Designing a minibinder for a pyridoxamine 5'-phosphate oxidase family protein

The surface that the binder covers on this bacterial pyridoxamine 5'-phosphate oxidase family protein is built from helices, strands and loops. It mixes tryptophans and leucines with small polar residues and several arginines.

Target sequence: MDASGPWSAERIRAHLEETVVPLRLAVLSASGHPRVVSLWYLLDEGALWCATAGTSRVARWLEREPRCGFEVARDEPPYRGVRGAGMARLGKARGEEILCRLLDRYLGSRETPLARWLLSRASQEVAIRIEPERLTSWDFSRRMRNERAALRRGSGGSNESPPPRPGRPRGGG

Starting binder, 64 residues: QEEFSKEELQELSAEQLRLLIAFLAAYLDGNNADDDEESKKDDREIKEMFKMIQQALEQLEQEQ

The two are predicted to dock like this:
């Protein structure tokens, strides 16, 4: 597994463990066209784990083409995150377990109305295990702090939001 | 047994309701597109939940 960007492997792992936002998953549809879906995830055993219905489109797509891409990043400052690529494997045996752990992680409880509804249907869930092969960190937090400070110091009447998420770093883009 | 009720939704904050909407939107986007009748029923039930959560959020925002 290769890692690139400004963060150490340990910092990348910490980001993935601590960042409770939906993972953006890039997959190939049946026609071969790229698709992006959002899934809740957790990091365990060196892999990213998601859950989905066994009959879902994303499950069918990944069974046919297990290569996938992903990103975990907040959509608010500071702008930073981890993107990567890897291989997905689907398994029914751990579907309910992973669903329960995702509900704990994202909702804080298995007792919410949505959580209870999803648990009543848990026999249909499969786990998606994503084994990362490449991980790339990107971090513009220092640059964005400097830009926001400059905007605040120079403006007495501006109601503008902070700058939008920066473009791709290091890609020469 | 239905565990889903409007009364439970009214106890949630606007932030919690937005999180539920985002979760349901992701679920609908990627997880319900197959052709069997059981999946079509699930998709309808999820869409009804989405409407209830959205109505609860709109009600909170109208109280401003």
């Amino acid at each position: 597994m290769d890692a690139s960007g400004p963060w150490s492997a340990e910092r990348i792992r910490a980001h993935l463990e601590e960042t409770v936002v939906p993972l953006r998953l890039a997959v190939l549809s049946a026609s071969g066209h790229p698709r992006v879906v959002s899934l809740w995830y957790l990091l365990d055993e060196g892999a990213l784990w998601c859950a989905t219905a066994g009959t879902s489109r994303v499950a069918r797509w990944l069974e046919r083409e297990p290569r996938c891409g992903f990103e975990v990043a907040r959509d608010e400052p500071p702008y930073r995150g981890v993107r990567g690529a890897g291989m997905a494997r689907l398994g029914k045996a751990r579907g309910e377990e992973i669903l329960c752990r995702l509900l704990d992680r994202y909702l804080g409880s298995r007792e919410t109305p949505l959580a209870r509804w999803l648990l009543s249907r848990a026999s249909q869930e499969v786990a998606i295990r994503i084994e990362p092969e490449r991980l790339t960190s990107w971090d513009f937090s220092r640059r964005m702090r400097n830009e926001r400070a400059a905007l605040r110091r120079g403006s007495g009447g501006s109601n503008e939001s902070p700058p939008p998420r920066p473009g791709r770093p290091r890609g020469g883009g | 047994q239905e565990e889903f009720s409007k009364e439970e939704l009214q106890e949630l904050s606007a932030e919690q309701l937005r999180l539920l909407i985002a979760f349901l939107a992701a679920y609908l986007d990627g997880n319900n597109a197959d052709d069997d009748e059981e999946s079509k029923k699930d998709d309808r039930e999820i869409k009804e939940m989405f409407k209830m959560i959205q109505q609860a959020l709109e009600q909170l925002e109208q109280e401003q």

All structures here are predicted, and every outcome is computed from their interfaces rather than measured. Each round applies its changes to the incumbent, the best design so far. Changes always refer to the binder, as do residues not marked as the target's.

1. Q: The starting binder has no reliable placement on the target, so its contacts are unknown. What does N31L+A33G do in a loop?

A: The predicted effect is neutral, and the starting design stays. Neither Leu31 nor Gly33 makes lasting contact with the target.

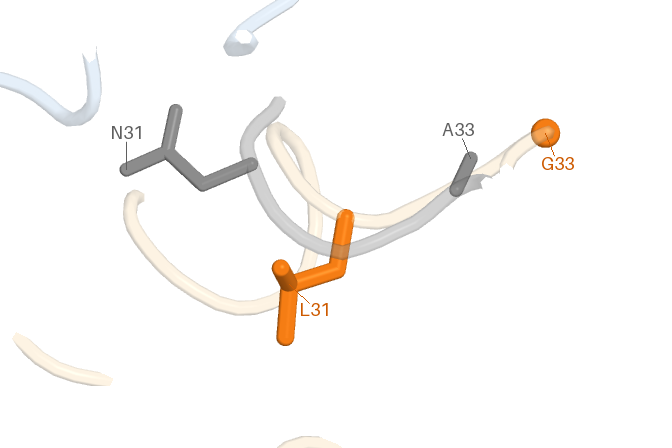
N31L+A33G, with the old binder laid onto the new pose and no target residue near enough to draw; close-ups show old side chains gray, new ones orange and target residues blue. These views use one predicted model apiece and draw its polar contacts as dashes; the description keeps to bonds found in a majority of the models.

2. Q: L19I+F23Y+E38F alters two residues in helix 2 and one in helix 3, none with known partners. How does it fare?

A: The predicted effect is negative, and the changes are dropped. The placement remains uncertain, so contacts cannot explain the decline.

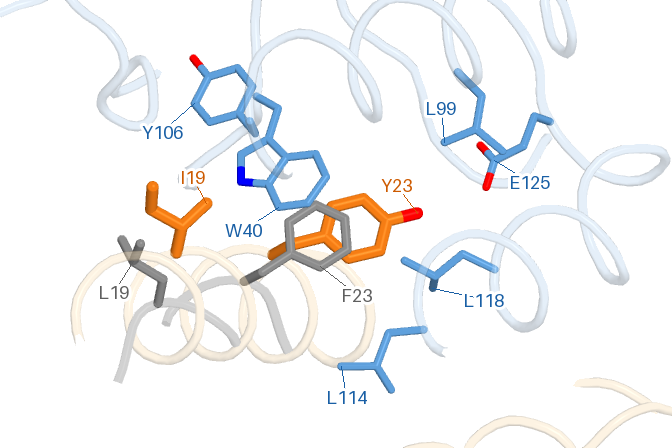
L19I+F23Y near target Trp40, Leu99, Tyr106 and Leu118.

3. Q: What if D29A+D34L makes two aspartates nonpolar, in helix 2 and the following loop, neither with an established contact?

A: This has a negative predicted effect, leaving the starting design in place. Again there is no dependable pose from which to infer a cause.

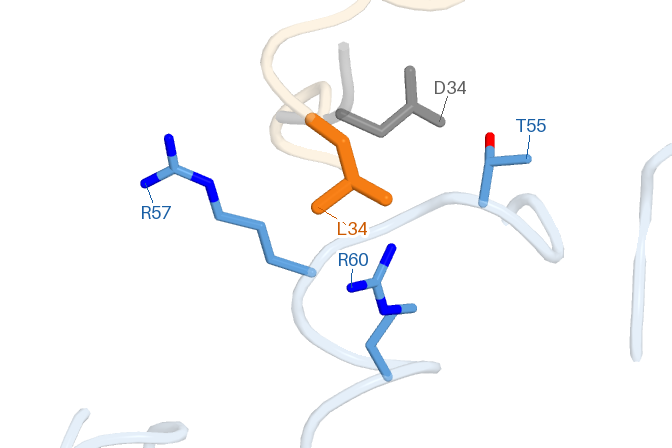
D34L beside target Thr55, Arg57 and Arg60.

4. Q: Leu19 in helix 2 has no defined partner. What follows from L19H alone?

A: The predicted effect is positive, and the variant becomes the incumbent. His19 hydrogen-bonds to the backbone of target Val20 and rests against target Trp40 and Tyr106, while its own backbone bonds to that tryptophan. An imidazole ring probably suits this spot because it can both lie against aromatic rings and meet a polar backbone group.

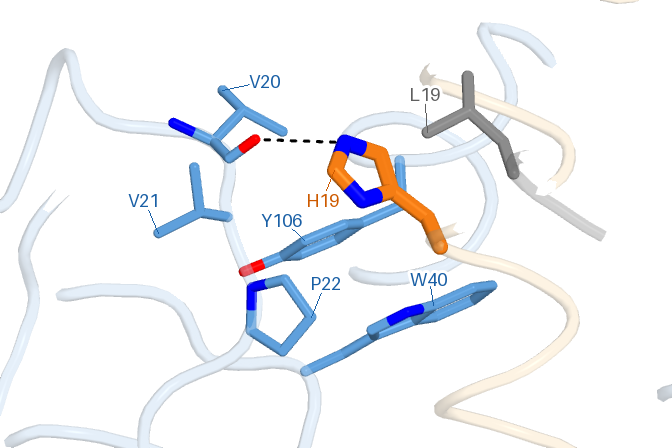
L19H among target Val20, Pro22, Trp40 and Tyr106.

5. Q: Loop residue Phe4 touches target Pro113, Leu114 and Trp117. Glu8 in helix 1 hydrogen-bonds to target Thr112 and the Leu114 backbone, and His19 has the contacts just described. What does F4V+E8I+H19F do?

A: The incumbent stays, as the predicted effect is neutral. Val4 loses target Pro113, and Ile8 keeps only that proline. Phe19 gives up the side-chain hydrogen bond but lies against target Val20, Val21, Pro22, Trp40 and Tyr106. Its broader packing may offset the losses.

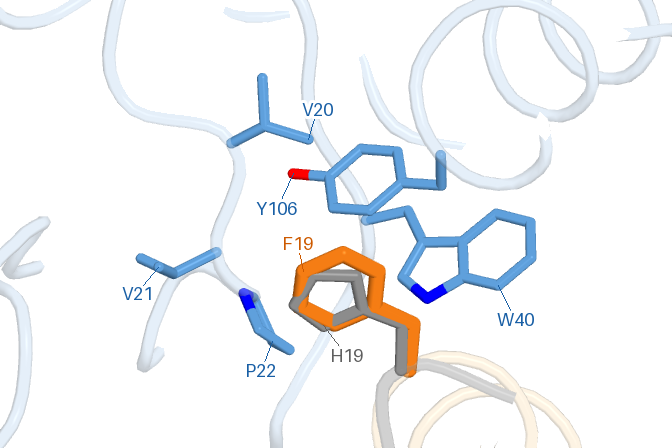
H19F with target Val20, Val21, Pro22, Trp40 and Tyr106.

6. Q: Loop residue Glu2 forms a salt bridge with target Arg116. In helix 3, Glu45 pairs with target Arg121, and Met49 touches target Leu114 and Trp117. What comes of E2D+E45I+M49D?

A: The predicted effect is strongly negative, and the set is discarded. The binder no longer settles in a reliable pose. Removing a salt bridge and putting a charge against nonpolar side chains are both plausible causes.

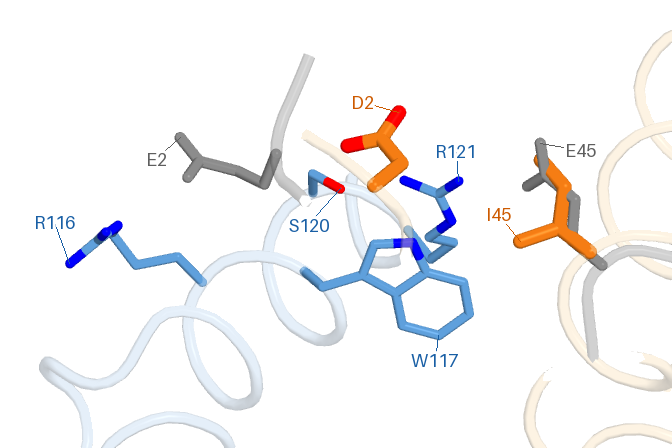
E2D+E45I laid onto the earlier pose, near target Arg116, Trp117 and Arg121.

7. Q: In helix 2, Phe23 contacts target Trp40, Leu99 and Leu118, while Gly30 grazes target Thr55, Ser56 and Arg57. How does F23Y+G30Q compare?

A: A strongly positive predicted effect makes this the incumbent. Gln30 forms a backbone-to-backbone hydrogen bond with target Arg57, and both touches target Val58 and bonds to its backbone. Tyr23 retains target Trp40 and Leu118. Elsewhere, Leu20, Asn32 and Asp42 gain contacts with target Leu107, Arg57 and Arg121 respectively, while Ala22 and Tyr27 lose theirs with target Pro22 and Glu125. The polar network around Gln30 may explain the gain, but neither change is tested alone.

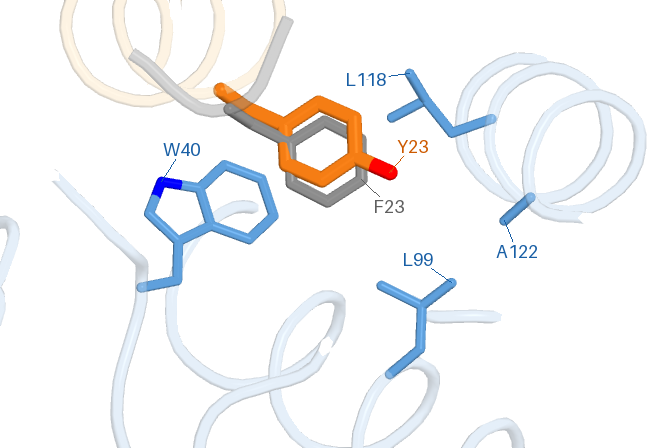
F23Y among target Trp40, Leu99, Leu118 and Ala122.

8. Q: Along helix 2, Tyr23 sits against target Trp40 and Leu118, Leu24 skims target Trp117 and Leu118, and the Asp29 backbone bonds to target Arg57. What about Y23D+L24M+D29P?

A: Its predicted effect is strongly negative, so the incumbent holds. No clear pose survives. Aspartate probably fits poorly where a ring met nonpolar neighbours, and proline may distort the helix.

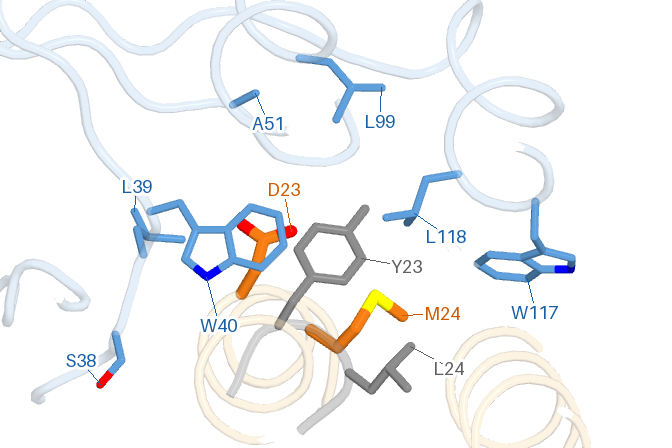
Y23D+L24M near target Trp40, Leu99, Trp117 and Leu118.

9. Q: In helix 3, Asp42 makes a salt bridge and a backbone hydrogen bond with target Arg121. Ile46 touches that arginine, and Met49 touches target Trp117. What does enlarging them through D42E+I46Y+M49F do?

A: The predicted effect is neutral, and nothing is carried forward. Tyr46 adds target Trp117 and Phe49 adds target Leu114, but Glu42 hardly reaches the arginine and Leu20 loses target Leu118. The gains and losses may cancel.

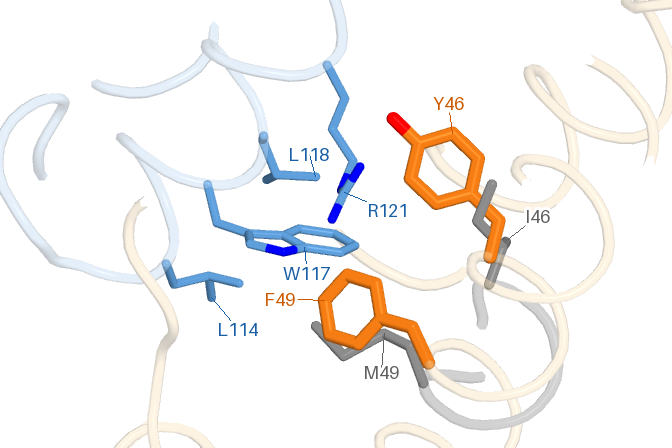
I46Y+M49F beside target Leu114, Trp117, Leu118 and Arg121.

10. Q: Glu2 now brushes target Trp117, Glu8 bonds to target Thr112 and Leu114, and loop residue Asn32 bonds to target Arg57. Where does E2M+E8I+N32Y lead?

A: It leads to a strongly negative predicted effect and is dropped. Met2 and Ile8 touch target Pro113, and Tyr32 touches target Arg57, without the former hydrogen bonds. Helix 3 also loses contacts with target Arg121. Lost polar bonds probably matter, although E8I also appears in neutral round 5.

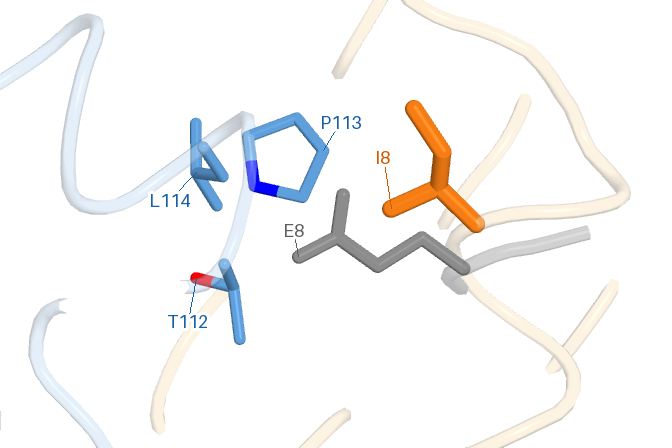
E8I next to target Thr112, Pro113 and Leu114.

11. Q: Loop residue Glu3 only grazes target Pro113, whereas Gln30 bonds to target Arg57 and Val58. What happens with E3K+Q30W?

A: The predicted effect is negative, and the incumbent remains. Lys3 stays peripheral, and Trp30 finds no stable partner. His19 gains target Pro22, but Asp29 and Asn32 lose their bonds to target Arg57, suggesting that the bulky ring unsettles its neighbours.

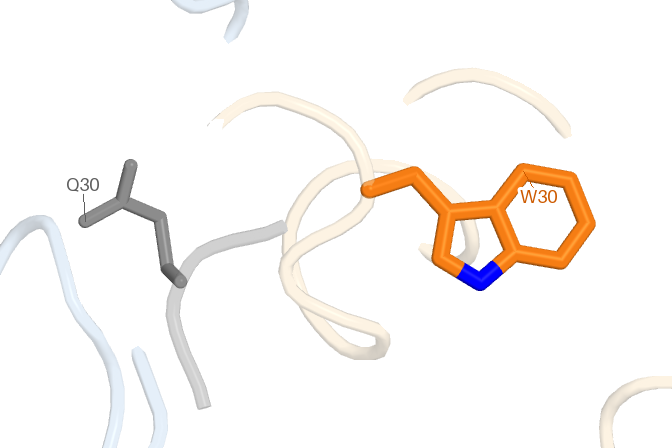
Q30W, with the old binder laid onto the new pose and no target residue close enough to show.

12. Q: Given how lightly Glu3 touches target Pro113, what does E3W do by itself?

A: The predicted effect is large and negative, so Glu3 stays. The binder's placement becomes uncertain. The old residue's faint contact does not explain this result.

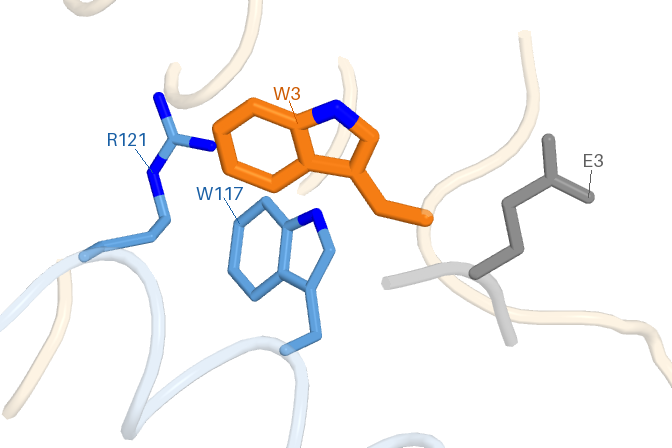
E3W laid onto the earlier pose, near target Trp117 and Arg121.

13. Q: Glu2 brushes target Trp117, Leu9 in helix 1 brushes target Leu114, and Glu45 pairs with target Arg121. How does E2Q+L9G+E45Q turn out?

A: The set is rejected, with a strongly negative predicted effect. There is no trustworthy pose to inspect. Glutamine cannot keep the salt bridge, and glycine tends to loosen helices, so either could contribute.

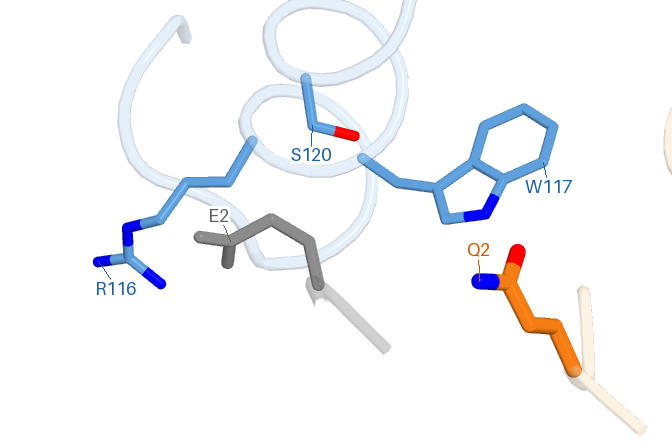
E2Q laid onto the earlier pose, beside target Arg116, Trp117 and Ser120.

14. Q: Glu15 in helix 2 and Asp42 in helix 3 form salt bridges with target Arg74 and Arg121 respectively. What results from E15R+D42P?

A: A negative predicted effect leaves the incumbent unchanged. Arg15 brings a like charge near target Arg74, Pro42 has no lasting contact, and Asn32 loses its bond to target Arg57. Lost charge pairing or proline's strain on the helix could be responsible, and this round cannot separate them.

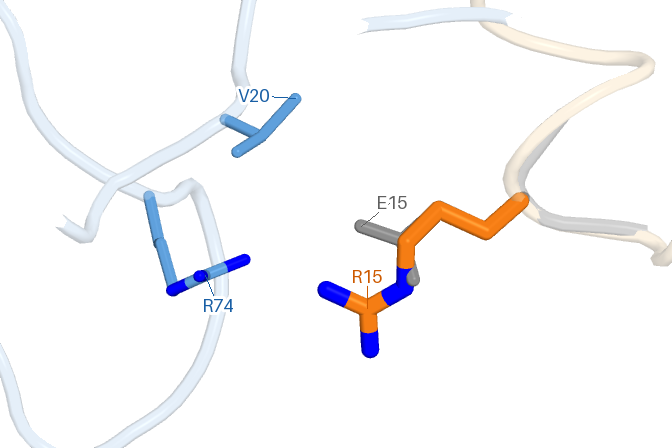
E15R with target Val20 and Arg74.

15. Q: In the loops, Leu12 skims target Leu107 and Leu114, and Asp34 has no steady partner. Ile46 in helix 3 leans on target Arg121. What does L12Y+D34Q+I46M bring?

A: The predicted effect is positive, and all three changes enter the incumbent. Tyr12 hydrogen-bonds to target Thr112 and contacts target Leu114, Met46 spans target Trp117 and Arg121, and Gln34 remains free. The longer reach at positions 12 and 46 may outweigh the packing lost elsewhere against target Val20 and Leu118.

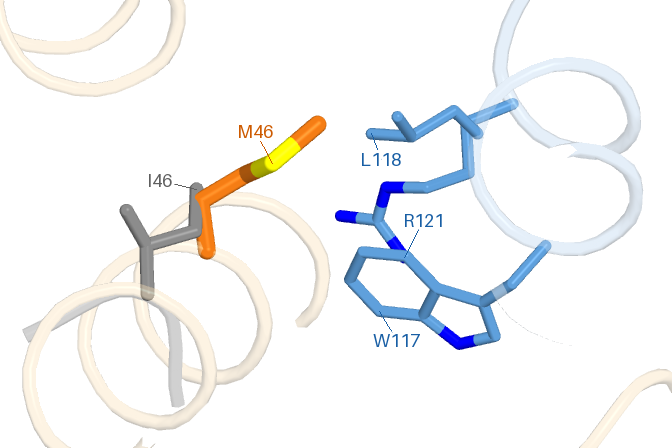
I46M beside target Trp117, Leu118 and Arg121.

16. Q: Glu2 now lies against target Arg116, Trp117 and Ser120, and Glu8 against target Pro113. Ala22 in helix 2 just reaches target Pro22. What is the effect of E2K+E8K+A22L?

A: It is predicted to be strongly negative, and the incumbent stands. Lys2 loses contact, Lys8 keeps target Pro113, and Leu22 meets target Pro22 and Ser38. Repulsion between Lys2 and target Arg116 is one possible cause, though the other changes may share the blame.

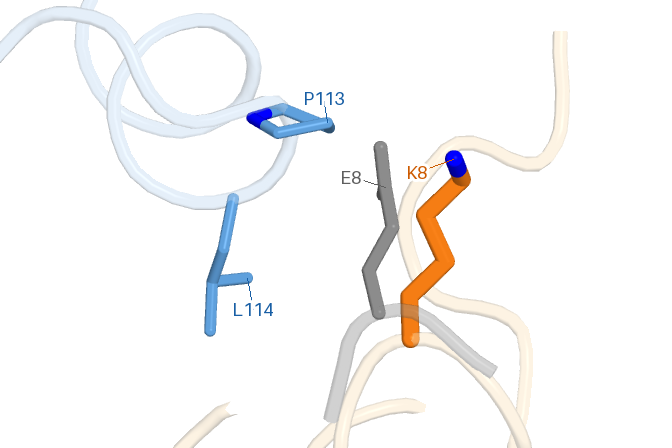
E8K near target Pro113 and Leu114.

17. Q: Tyr23 touches target Trp40 and Leu99, Gln30 bonds to target Arg57 and Val58, and loop residue Asn31 touches target Ser56. How does Y23I+Q30W+N31Y fare?

A: With a strongly negative predicted effect, it is set aside. The binder has no dependable pose. Trp30 may disturb the polar network as in round 11, and losing the ring at position 23 may compound that.

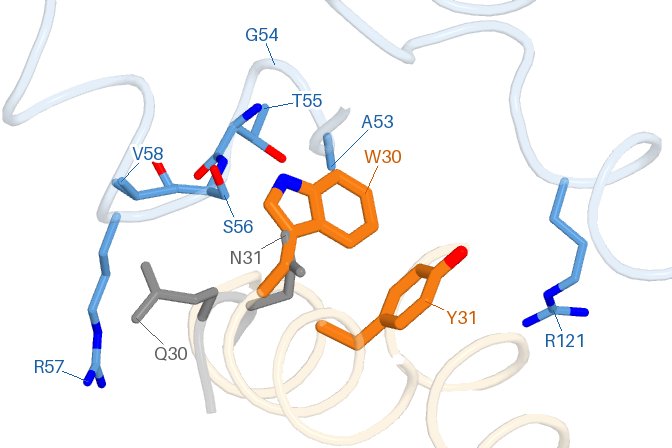
Q30W+N31Y laid onto the earlier pose, by target Thr55, Ser56, Arg57 and Val58.

18. Q: Asn31 rests on target Ser56, while Glu45 touches target Trp117 and pairs with target Arg121. What does N31M+E45I do?

A: The predicted effect is strongly negative, and neither change is kept. Met31 shifts to target Ala53. Ile45 still touches the tryptophan, but the salt bridge disappears, as does the Asp42 backbone bond to the same arginine. This suggests that the acid helps position helix 3, though N31M may also contribute.

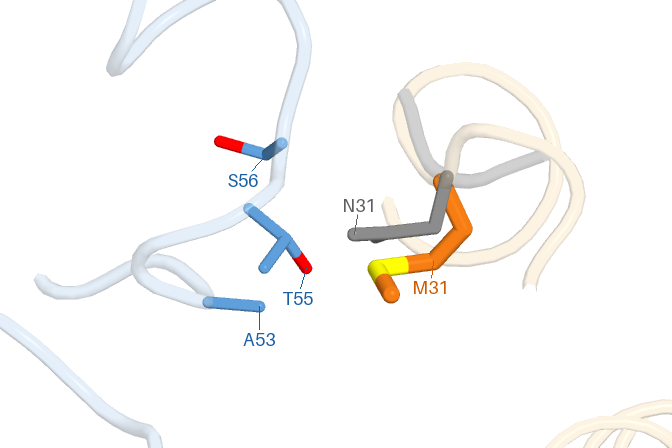
N31M with target Ala53, Thr55 and Ser56.

19. Q: Glu15 now only grazes target Val20 and Arg74. Leu24 in helix 2 and loop residue Ala33 have no steady partners. What follows from E15K+L24F+A33D?

A: The predicted effect is positive, giving a new incumbent. Phe24 lies against target Trp117 and Leu118, and Asp33 forms salt bridges with target Arg57 and Arg60. His19 and Tyr23 regain their packing against target Val20 and Leu118 respectively. Lys15 sits near the like charge of target Arg74, so it may simply be tolerated amid the other gains.

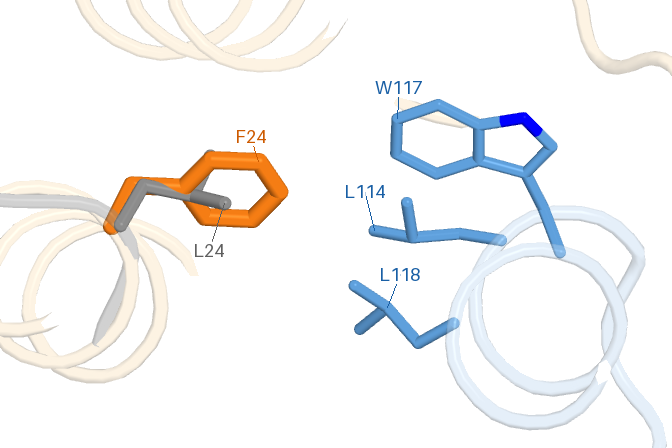
L24F beside target Leu114, Trp117 and Leu118.

The best design overall comes from round 19 and carries L12Y+E15K+L19H+F23Y+L24F+G30Q+A33D+D34Q+I46M. Relative to the start, the predicted effect is strongly positive, and the interface is modelled with confidence.

Final sequence: QEEFSKEELQEYSAKQLRHLIAYFAAYLDQNNDQDDEESKKDDREMKEMFKMIQQALEQLEQEQ

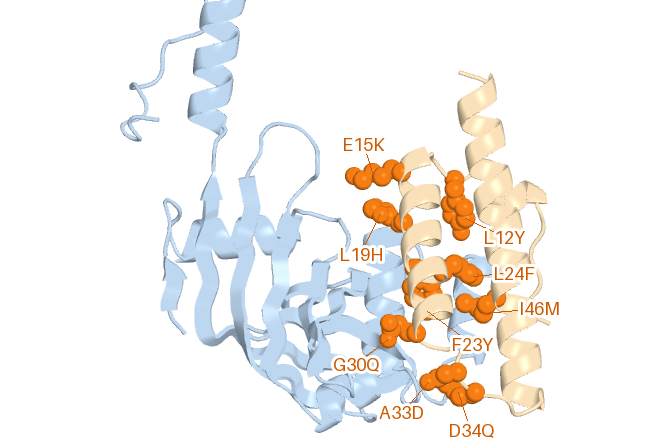
The whole final complex, with the target pale blue, the binder pale orange and side chains that differ from the start as orange spheres.

The predictions favor a binder that covers the target's nonpolar surface with rings and flexible hydrophobic side chains. Position 19 suits a ring against target Trp40 and Tyr106: histidine gives the only gain traced to a single change, and phenylalanine appears tolerated. Tyr23 and Phe24 extend the cover across target Leu99, Trp117 and Leu118. Phe4, Tyr12, Leu20, Met46 and Met49 gather around target Leu114 and Trp117.

Around that core, the predictions favor hydrogen-bonding side chains and acids that face arginines. Gln30, Asn32 and Asp33 engage the stretch holding target Arg57, Val58 and Arg60. Asp42 and Glu45 pair with target Arg121, Glu2 lies by target Arg116, and Glu8 and Tyr12 bond to target Thr112.

The predictions disfavor replacing Glu2 or Glu45, putting tryptophan at position 3 or 30, placing aspartate at position 23 or 49, and introducing proline or glycine into the helices. Apart from E3W, these warnings come from combined changes, so each is an inference about the individual position.